User: The target is methylated-DNA--[protein]-cysteine S-methyltransferase from Bacteroidota, and the binder is a 71-residue minibinder.
Target sequence: MEIICQKTIQTPLGEMIACAADQGICLLEFTDRKNIEKQFKSLSKVLNAEIVEKKHPHFIQLEKELKEYFEGKRQRFDVPLFTTGTEFQEKVWQLLCEIPMGEIRTYKQQSEFLGNPKAIRAVGTANGINKIAILIPCHRVIGSNGELVGYAGGTWRKQKLLELEKAILF
Starting binder, the first incumbent: MTEEEVEYWKEKGAEQLRIVLASGGDPEKFIEFNYKRVLKKAANETEEQARKDFEIYVEAILKVLEEQANQ

The predicted pose of the binder on its target:
């Protein structure tokens, strides 16, 4: 059974919890996220791992990069990520990472870029189970009319992240 | 806002409306969602400044709509 390290991190948008394997950060979530227990159970099961409070070098890098991000001094994250999803989910998350800071996409655009314009609901579902908030920028995807819906950490955080990134004015 | 910031937000508004239109979205709803955020912000901050900033953004959005109507 593998060991996954966890640590609580304070951010300007609230308390977060991070998980790290040697391969990279595998979870970063707001602690008041809806269904956060499902995210932990999914991670533990998929990796056949016990999650323990323990230091890890990836947390040092993560905390530095998050601080720089919230200060407006960082646009890209270098800390390694370790995602565990289906082939479809991994493609969705890779596509999310290609959205530049300051830009937005619609769920429709994302489904079209994946080569399946009818996959809008599946893209939305994959975005919603993203375990690595901020670093995999699912907050940069909005509804076709510009609505800020579908963020597990709450639409107020989605708005604040987009404002910080200068993607929206309000 | 500085002139550079005004130009930035005009371009951002136009870009996002084009994305909405390409996605089959409703430009009136896009404007409405942005306006609702202005009203929420104005209730907690200086209303005059929030309205001025929004007018710059909306002006760019309306320009894109005029361009689309002329095609």
């Amino acid at each position: 059974m593998e060991i996954i390290c966890q640590k609580t991190i304070q951010t300007p948008l609230g308390e977060m919890i991070a998980c790290a394997a040697d391969q990279g950060i595998c979870l970063l979530e707001f602690t008041d996220r809806k269904n956060i227990e499902k995210q932990f159970k999914s991670l533990s099961k998929v990796l056949n791992a016990e999650i323990v409070e323990k230091k890890h070098p990836h947390f040092i890098q993560l905390e530095k990069e998050l601080k720089e991000y919230f200060e407006g001094k960082r646009q890209r994250f270098d800390v390694p990520l370790f995602t565990t999803g289906t082939e479809f989910q991994e493609k969705v998350w890779q596509l999310l990472c290609e959205i530049p800071m300051g830009e937005i996409r619609t769920y429709k655009q994302q489904s079209e870029f994946l080569g399946n314009p009818k996959a809008i609901r599946a893209v939305g579902t994959a975005n919603g189970i993203n375990k690595i908030a901020i670093l995999i920028p699912c907050h940069r995807v909005i509804g076709s009319n510009g609505e800020l819906v579908g963020y597990a950490g709450g639409t107020w955080r989605k708005q604040k992240l987009l404002e910080l990134e200068k993607a929206i004015l309000f | 806002m500085t002139e550079e910031e005004v130009e930035y937000w005009k371009e951002k508004g136009a870009e996002q409306l084009r994305i909405v239109l390409a996605s089959g979205g409703d430009p009136e709803k896009f404007i409405e969602f942005n306006y609702k955020r202005v009203l929420k912000k104005a209730a907690n901050e200086t209303e005059e400044q929030a309205r001025k900033d929004f007018e710059i953004y909306v002006e760019a959005i309306l320009k894109v709509l005029e361009e689309q109507a002329n095609q």
Both the complexes and the binding outcomes discussed here are computed from models, not measured in a laboratory. The first candidate carries one edit in the binder's helix 2, phenylalanine 33 to tyrosine. How does it compare?

Model: It is predicted to bind about as well as the incumbent, so the incumbent stays. Binder Phe33 rests against the target's Asn145 and Glu147, and Tyr33 keeps both contacts. The two side chains are aromatic and similar in size, which probably explains the small effect; the added hydroxyl finds no new partner.

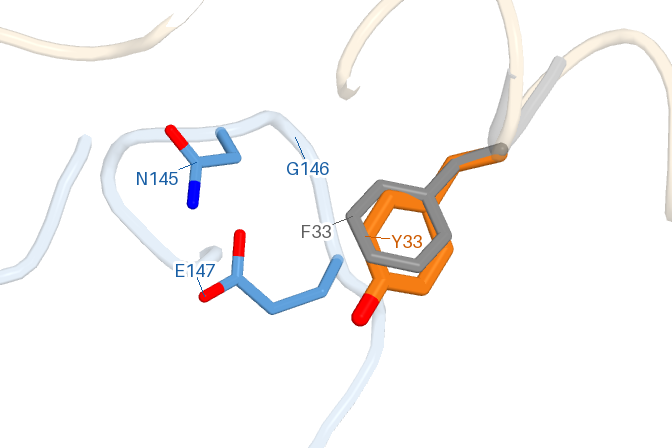
Phenylalanine 33 to tyrosine, with the old side chain in gray, the new one in orange and the target's Asn145, Gly146 and Glu147 in blue. Dashes in these pictures mark polar contacts in a single prediction; the text goes by what most predictions agree on, which may be fewer bonds.

User: The next candidate makes two edits to the same incumbent: lysine 12 to isoleucine in helix 1 and aspartate 53 to proline in helix 3. What happens?

Model: Predicted affinity is essentially unchanged, and neither edit is carried forward. The side chain of Lys12 hydrogen-bonds to the backbone of the target's Gly102; Ile12 cannot, and only grazes Gly102, Lys166 and Ala167. At position 53, contact moves from the target's Phe170 to Leu169. Binder Glu15 also no longer sits near the like-charged Glu103 of the target. Gains and losses may cancel, but the pair can't be separated.

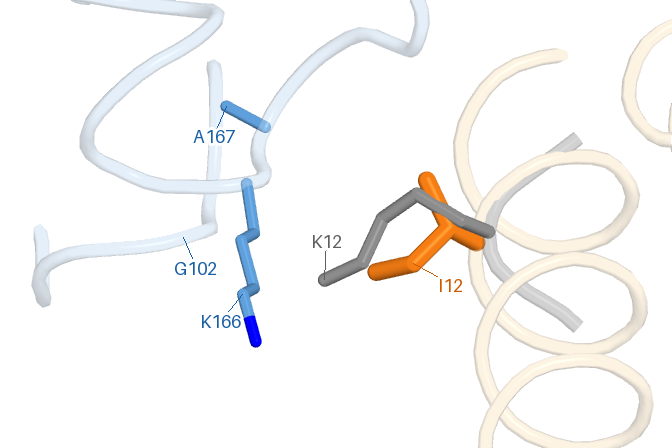
Lysine 12 to isoleucine, beside the target's Gly102, Lys166 and Ala167.

User: Now two neighbors in helix 2 change together: arginine 37 to valine and valine 38 to isoleucine. Does the candidate beat the incumbent?

Model: No, it scores below the incumbent, which stays. Arg37 lies along the target's Leu148, Gln159 and Phe170, and its side chain hydrogen-bonds to the backbone of Phe170. Val37 loses nearly all of that, keeping only a marginal touch on Gln159. Ile38 still meets Phe170, as Val38 did. The likelier cause is the loss of arginine's long, polar side chain, though the two edits weren't tried apart.

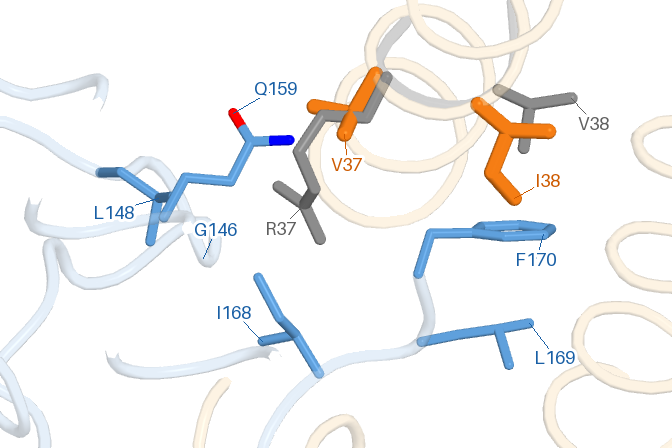
Arginine 37 to valine and valine 38 to isoleucine, near the target's Leu148, Gln159 and Phe170.

User: What if lysine 41, in helix 2, becomes arginine while phenylalanine 54, in helix 3, becomes leucine?

Model: Predicted binding is no stronger and no weaker, so both edits are dropped. Arg41 lies against the target's Phe170 just as Lys41 does, and it keeps the positive charge. Phe54 has only a marginal contact with Phe170, and Leu54 does little more, brushing Leu169 and Phe170. With so little changed at the interface, a level result is unsurprising.

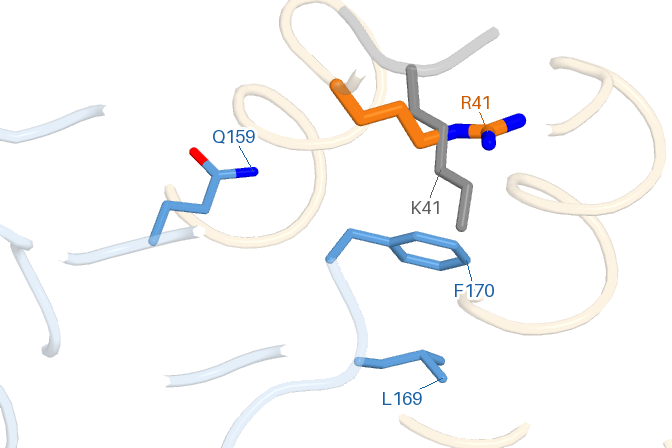
Lysine 41 to arginine, with the target's Gln159, Leu169 and Phe170.

User: Position 53 in helix 3 comes up again, this time alone: aspartate 53 to tyrosine. Where does that land?

Model: This edit is expected to enhance affinity, and the candidate becomes the new incumbent. Asp53 touches the target's Phe170; Tyr53 reaches both Leu169 and Phe170. A large aromatic side chain plausibly suits these nonpolar residues better than a small charged one. The gain comes despite losses elsewhere: binder Phe30 gives up a backbone-to-backbone hydrogen bond with the target's Asn145, and Arg37 leaves Gln159. The nearby like charges of binder Glu15 and target Glu103 also move apart.

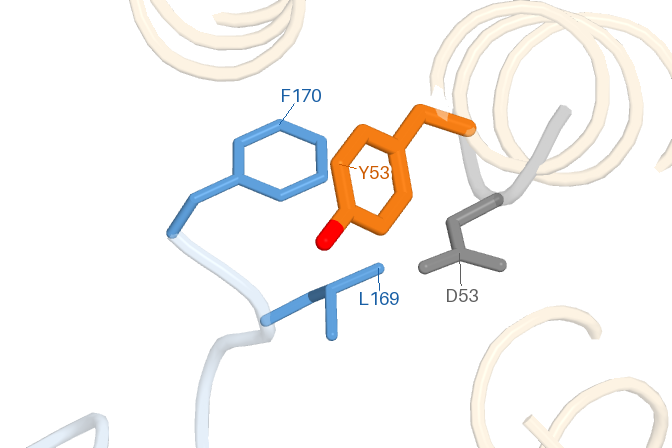
Aspartate 53 to tyrosine, facing the target's Leu169 and Phe170.

User: With Tyr53 in place, the next candidate pairs valine 20 to histidine in helix 1 with phenylalanine 33 to tryptophan in helix 2. Stronger or weaker?

Model: Predicted binding is weaker, and the incumbent holds. Val20 sits against the target's Ser144 and Asn145. His20 instead meets Ile142, Ser144 and Gly146, and its side chain hydrogen-bonds to the backbones of Gly143 and Ser144. Trp33 gains a side-chain hydrogen bond to the backbone of Gly146 and keeps Glu147, but loses Asn145. Both positions thus let go of Asn145, which may outweigh the new polar contacts. Blame can't be assigned to either edit alone.

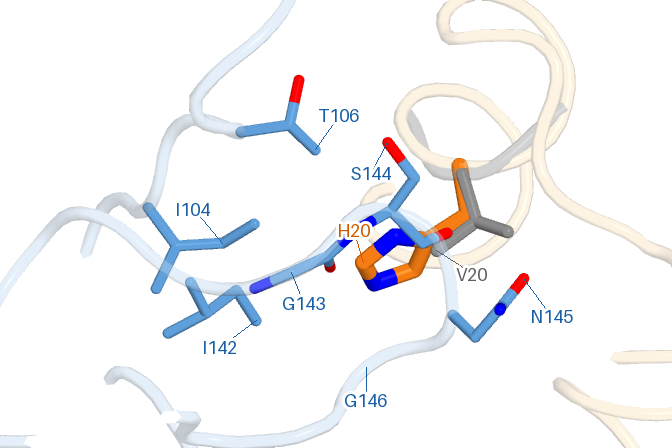
Valine 20 to histidine, among the target's Ile142, Gly143, Ser144, Asn145 and Gly146.

User: Next, glycine 25, in the loop between helices 1 and 2, becomes lysine, and tyrosine 53 becomes leucine. How does this pair do?

Model: It scores below the incumbent, so neither edit is kept. Gly25 only skims the target's Ser144 and Asn145, while Lys25 makes fuller contact with both. Leu53 holds on to Leu169 but loses Phe170, perhaps because it is smaller than tyrosine and lacks the ring. Nearby, binder Val20 leaves Ser144 and Ser23 leaves Thr106, although Ser23 gains a backbone hydrogen bond to Lys108 and Phe30 reaches Gly146. The fault could lie with either edit.

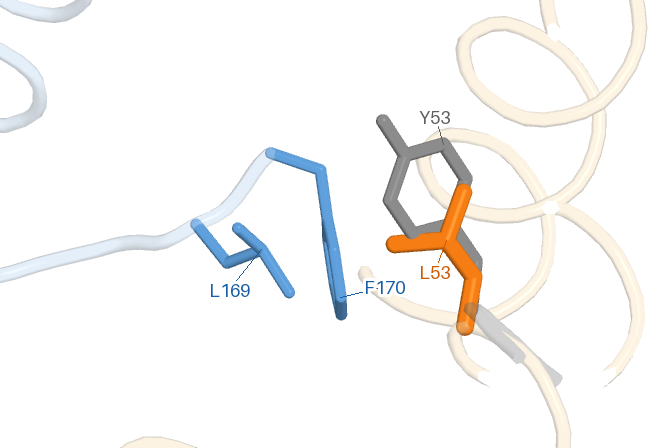
Tyrosine 53 to leucine, with the target's Leu169 and Phe170.

User: Helix 1 takes two edits here: valine 20 to leucine and serine 23 to alanine. What is the verdict?

Model: The pair is predicted to destabilize the complex by a large margin, and the incumbent remains. Leu20 trades the target's Asn145 for Ile142 while keeping Ser144. Ala23 loses the hydrogen bond Ser23 makes to Thr106, as well as its packing against Lys108, though its backbone now bonds to Lys108. The bulkier leucine drawing away from Asn145 may contribute, but the contacts alone don't account for so steep a fall.

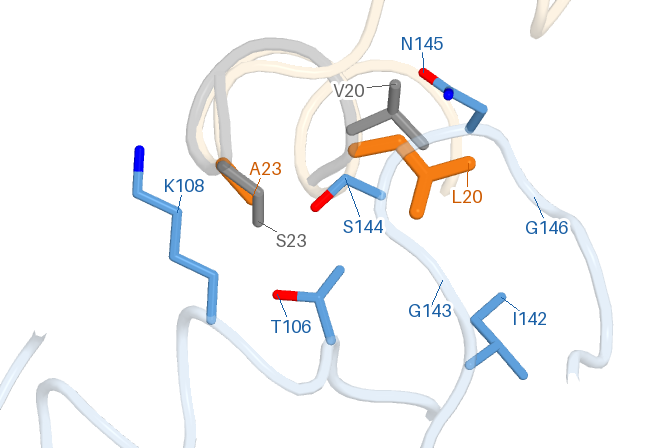
Valine 20 to leucine and serine 23 to alanine, near the target's Thr106, Lys108, Ile142, Ser144 and Asn145.

User: A single edit follows near the start of helix 1: tryptophan 9 to valine. What does it do?

Model: Predicted affinity decreases sharply, so Trp9 stays. It covers the target's Lys166, Ile168 and Leu169, whereas the much smaller Val9 reaches only Leu169. Neighbors recover a little: the side chain of binder Tyr8 hydrogen-bonds to the backbone of Ile168 and touches Leu169, and Lys12 meets Ala167. Arg37, however, loses its bond to the backbone of Phe170. The lost aromatic surface is the likely reason.

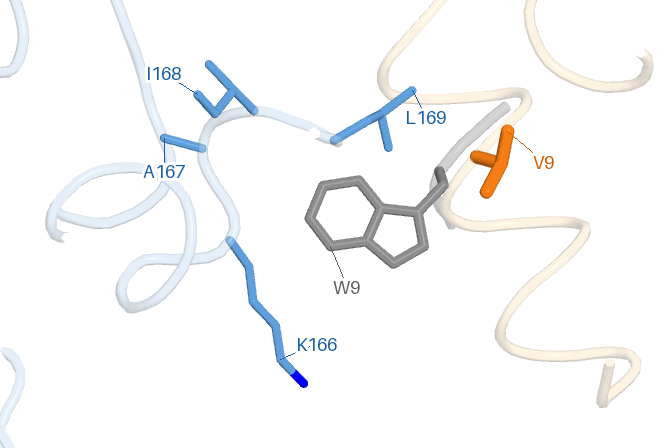
Tryptophan 9 to valine, against the target's Lys166, Ala167, Ile168 and Leu169.

User: Position 12 in helix 1 returns by itself, as lysine 12 to histidine. Does the candidate replace the incumbent?

Model: It doesn't; it scores far below. Yet His12 appears to gain contacts. Its side chain still hydrogen-bonds to the backbone of the target's Gly102, adds a bond to the backbone of Ala167, and rests against Ala167 too. The contacts don't explain the drop, and it is a reminder that more hydrogen bonds in a model need not mean stronger predicted binding.

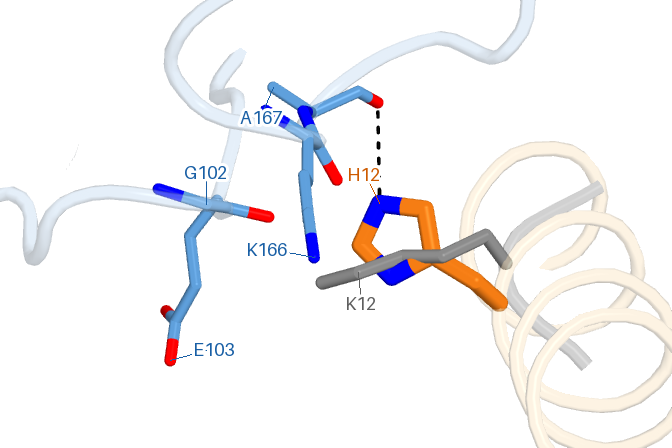
Lysine 12 to histidine, with the target's Gly102, Glu103, Lys166 and Ala167.

User: Another single edit, now in helix 2: lysine 41 to glutamine. Any difference?

Model: None worth acting on: predicted affinity holds level, and the incumbent is kept. Gln41 stays against the target's Phe170, as Lys41 does. Removing the positive charge costs nothing noticeable here, which suggests that the contact with Phe170 matters more than the charge.

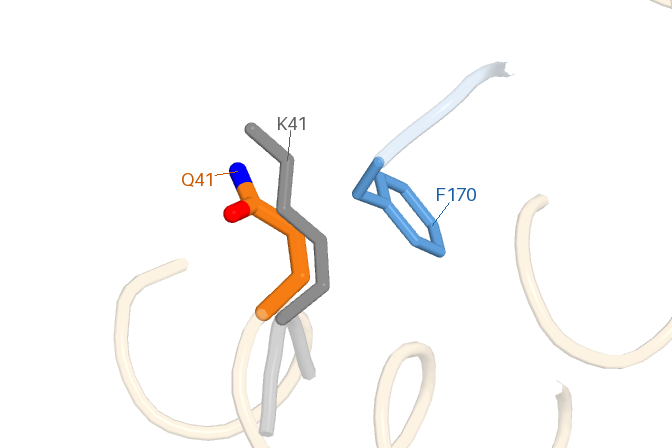
Lysine 41 to glutamine, beside the target's Phe170.

User: What about serine 23 to threonine, in helix 1?

Model: The two designs come out about even, and Ser23 is retained. Thr23 loses the hydrogen bond to the target's Thr106, but its backbone bonds to Lys108 and it settles against Lys108 and Gln109. Binder Phe30 picks up Gly146 while Val20 loses Ser144. Threonine is close to serine in size and polarity, so this exchange of contacts may roughly balance.

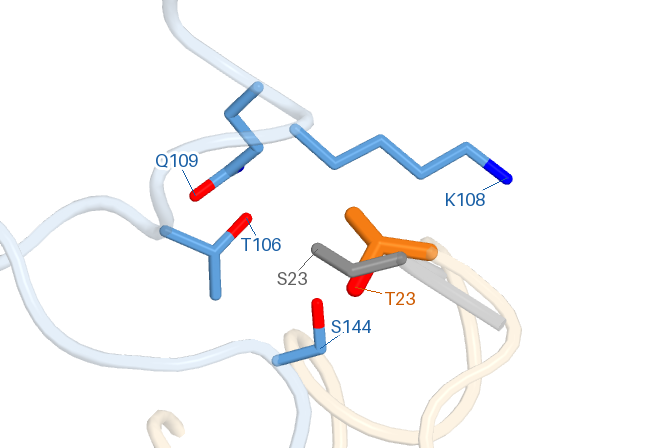
Serine 23 to threonine, near the target's Thr106, Lys108, Gln109 and Ser144.

User: Two helix 1 positions change at once in the next candidate: tryptophan 9 to arginine and lysine 12 to tyrosine. How does it fare?

Model: Much worse: predicted binding is far weaker, and both edits are discarded. Arg9 forms a side-chain hydrogen bond to the backbone of the target's Leu169 but abandons the packing against Lys166, Ile168 and Leu169. Tyr12 touches Lys166 and loses the bond to Gly102. Farther off, Arg37 leaves Phe170 and Tyr53 leaves Leu169, while Ile56 gains Phe170. A charged side chain is probably a poor stand-in for a broad aromatic one at position 9, but the share due to position 12 is unknown.

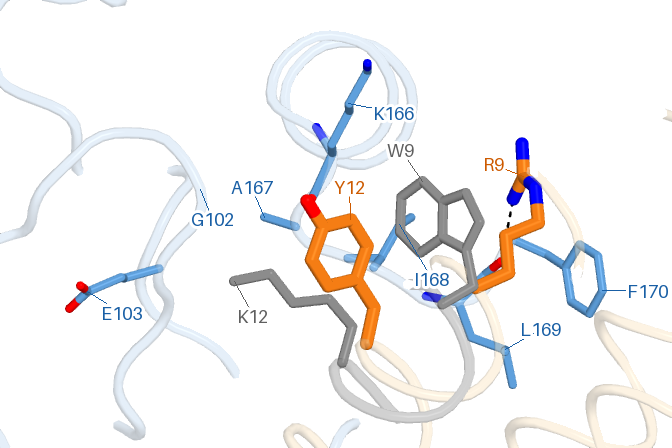
Tryptophan 9 to arginine and lysine 12 to tyrosine, around the target's Gly102, Lys166, Ile168 and Leu169.

User: The loop position is tested alone this time, with glycine 25 to histidine. What is the result?

Model: This edit is expected to reduce affinity greatly, so Gly25 stays. His25 does form a hydrogen bond with the target's Ser144 and rests against it. Around it, though, binder Ser23 loses its packing on Thr106 and Lys108, and Val20 loses Ser144; a backbone bond from Ser23 to Lys108 and a Phe30 contact with Gly146 are the compensation. A bulky side chain in place of glycine may be disturbing its neighbors.

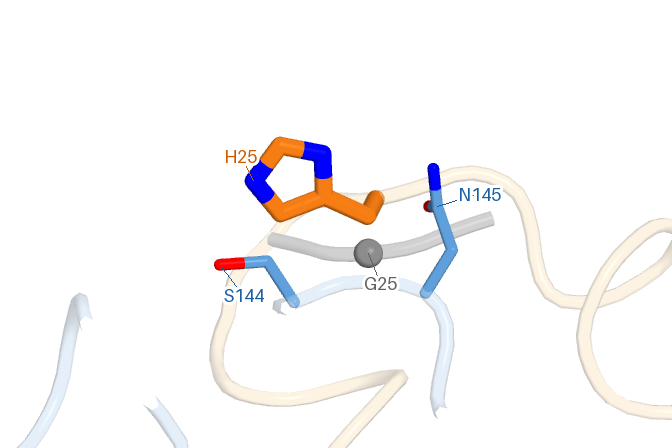
Glycine 25 to histidine, by the target's Ser144 and Asn145.

User: Now tryptophan 9 becomes tyrosine in helix 1, together with asparagine 34 to histidine in helix 2. Where does this candidate stand?

Model: It scores above the incumbent and takes its place, with both edits carried forward. Tyr9 keeps all three of Trp9's target contacts, Lys166, Ile168 and Leu169. His34, like Asn34, makes only slight contact with Phe170. Binder Ile56 now reaches Phe170 as well. Tyrosine evidently preserves the aromatic coverage, but the contacts don't show clearly why the pair does better, or which edit deserves the credit.

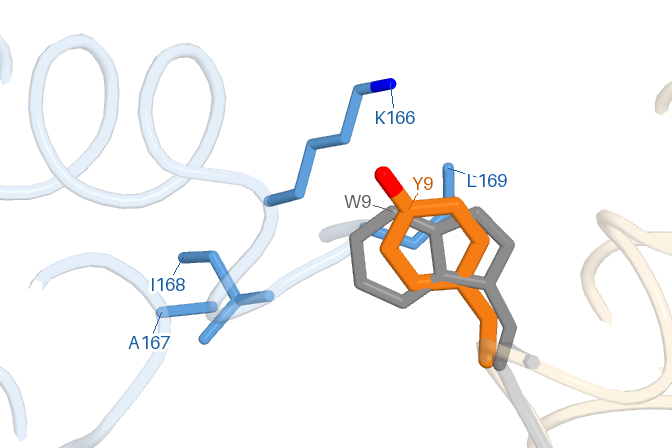
Tryptophan 9 to tyrosine, over the target's Lys166, Ala167, Ile168 and Leu169.

User: On this new incumbent, two helix 3 edits come together: tyrosine 53 to isoleucine and isoleucine 56 to lysine. What do the predictions say?

Model: They put the candidate far below the incumbent, which is unchanged. Tyr53 touches the target's Leu169 and Ile56 touches Phe170; neither replacement keeps a steady contact. The damage spreads, as binder Val38 and Tyr57 also lose Phe170 and Arg37 loses Leu148. A charged lysine facing nonpolar Phe170 is a plausible contributor, but the loss belongs to the pair.

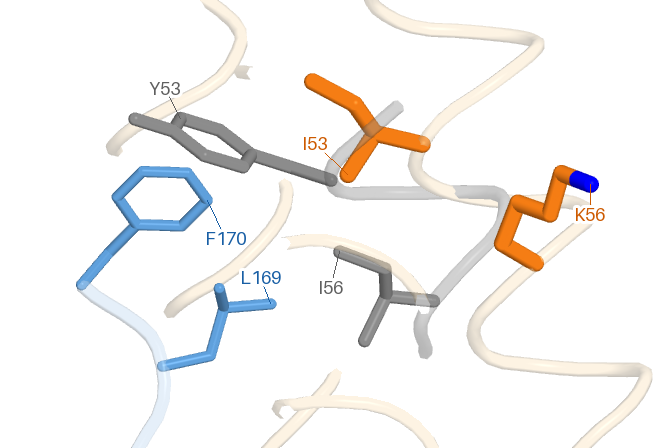
Tyrosine 53 to isoleucine and isoleucine 56 to lysine, near the target's Leu169 and Phe170.

User: And glutamine 16 to arginine in helix 1, combined with tyrosine 57 to phenylalanine in helix 3?

Model: Predicted affinity neither rises nor falls appreciably, so the incumbent stays. Gln16 touches the target's Ile104, and its side chain hydrogen-bonds to the backbone of Ala167; Arg16 swaps these for contacts with Ile142 and Ile168. Phe57 keeps Tyr57's contact with Phe170, presumably through its ring. His34 gains a side-chain bond to the backbone of Gly146, and Arg37 one to Gln159, yet the total barely moves.

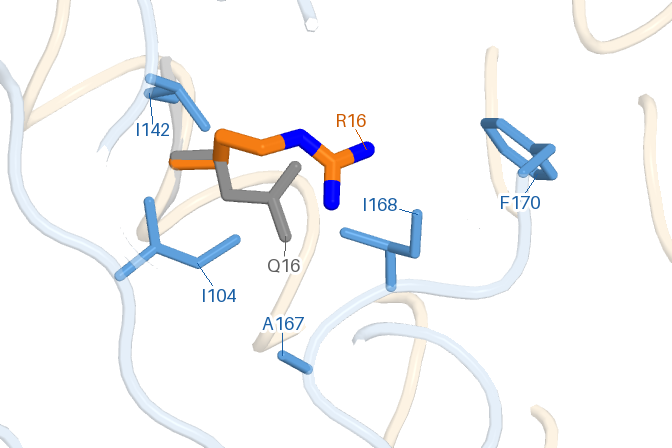
Glutamine 16 to arginine, with the target's Ile104, Ile142, Ala167 and Ile168.

User: What does valine 38 to alanine, in helix 2, do?

Model: It is predicted to destabilize the complex, and Val38 is kept. Ala38 still touches the target's Phe170, but with a smaller side chain, and binder Ile56 loses its own contact there. Reduced nonpolar cover over Phe170 is the likely reason.

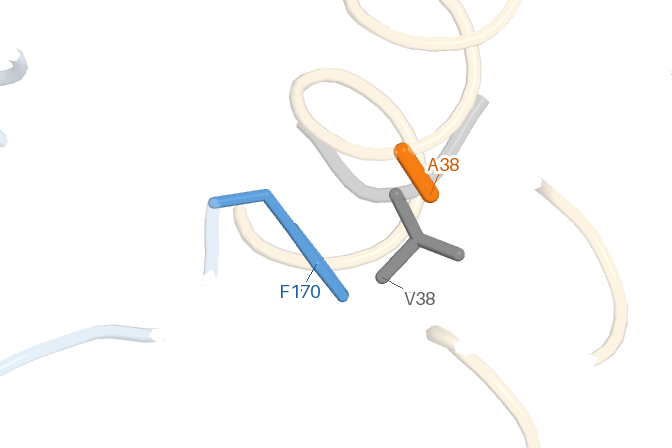
Valine 38 to alanine, at the target's Phe170.

User: Which design is the overall best, and what does this target want from a binder?

Model: The best is the incumbent carrying tyrosine 9, histidine 34 and tyrosine 53, predicted to bind far more strongly than the starting design.
Final binder sequence: MTEEEVEYYKEKGAEQLRIVLASGGDPEKFIEFHYKRVLKKAANETEEQARKYFEIYVEAILKVLEEQANQ

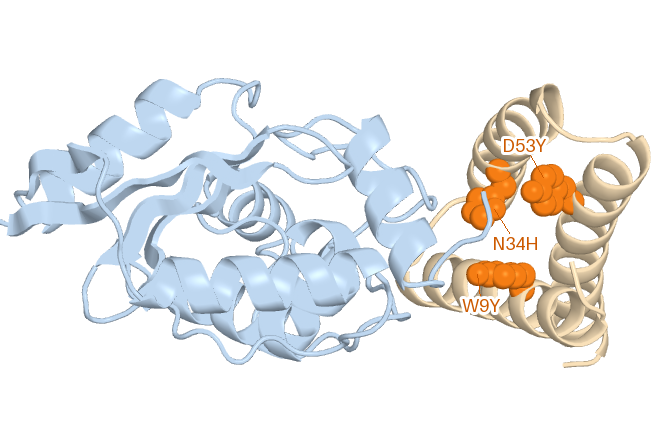
The whole final complex, with the target in pale blue, the binder in pale orange and the side chains that differ from the start as orange spheres.

The predictions favor nonpolar and aromatic cover over the target's closing stretch, Lys166 to Phe170. Position 9 wants a broad aromatic: tyrosine and tryptophan both span Lys166, Ile168 and Leu169, while valine falls well short and arginine does so in a pair. Position 53 favors tyrosine over aspartate; leucine and isoleucine did worse, though always beside another edit. Valine suits position 38, where alanine is too small. Position 57 seems to need only an aromatic ring, and Ile56 is best left nonpolar, with the caveat that its lysine edit was paired.

Arg37 appears valuable for its reach and its bond to the backbone of Phe170. Position 41 tolerates lysine, arginine or glutamine; the final model shows Lys41 in a salt bridge with the target's Glu163, but how much that adds is untested.

Around the target's Ser144 and Asn145, the predictions favor keeping Val20 and a bare glycine at 25. Position 23 accepts serine or threonine, and position 33 phenylalanine or tyrosine. Lys12 is best left alone, since histidine there costs much for reasons the contacts don't reveal. Above all, avoid giving up nonpolar or aromatic cover for one extra hydrogen bond: several candidates did so, and their predicted affinity fell.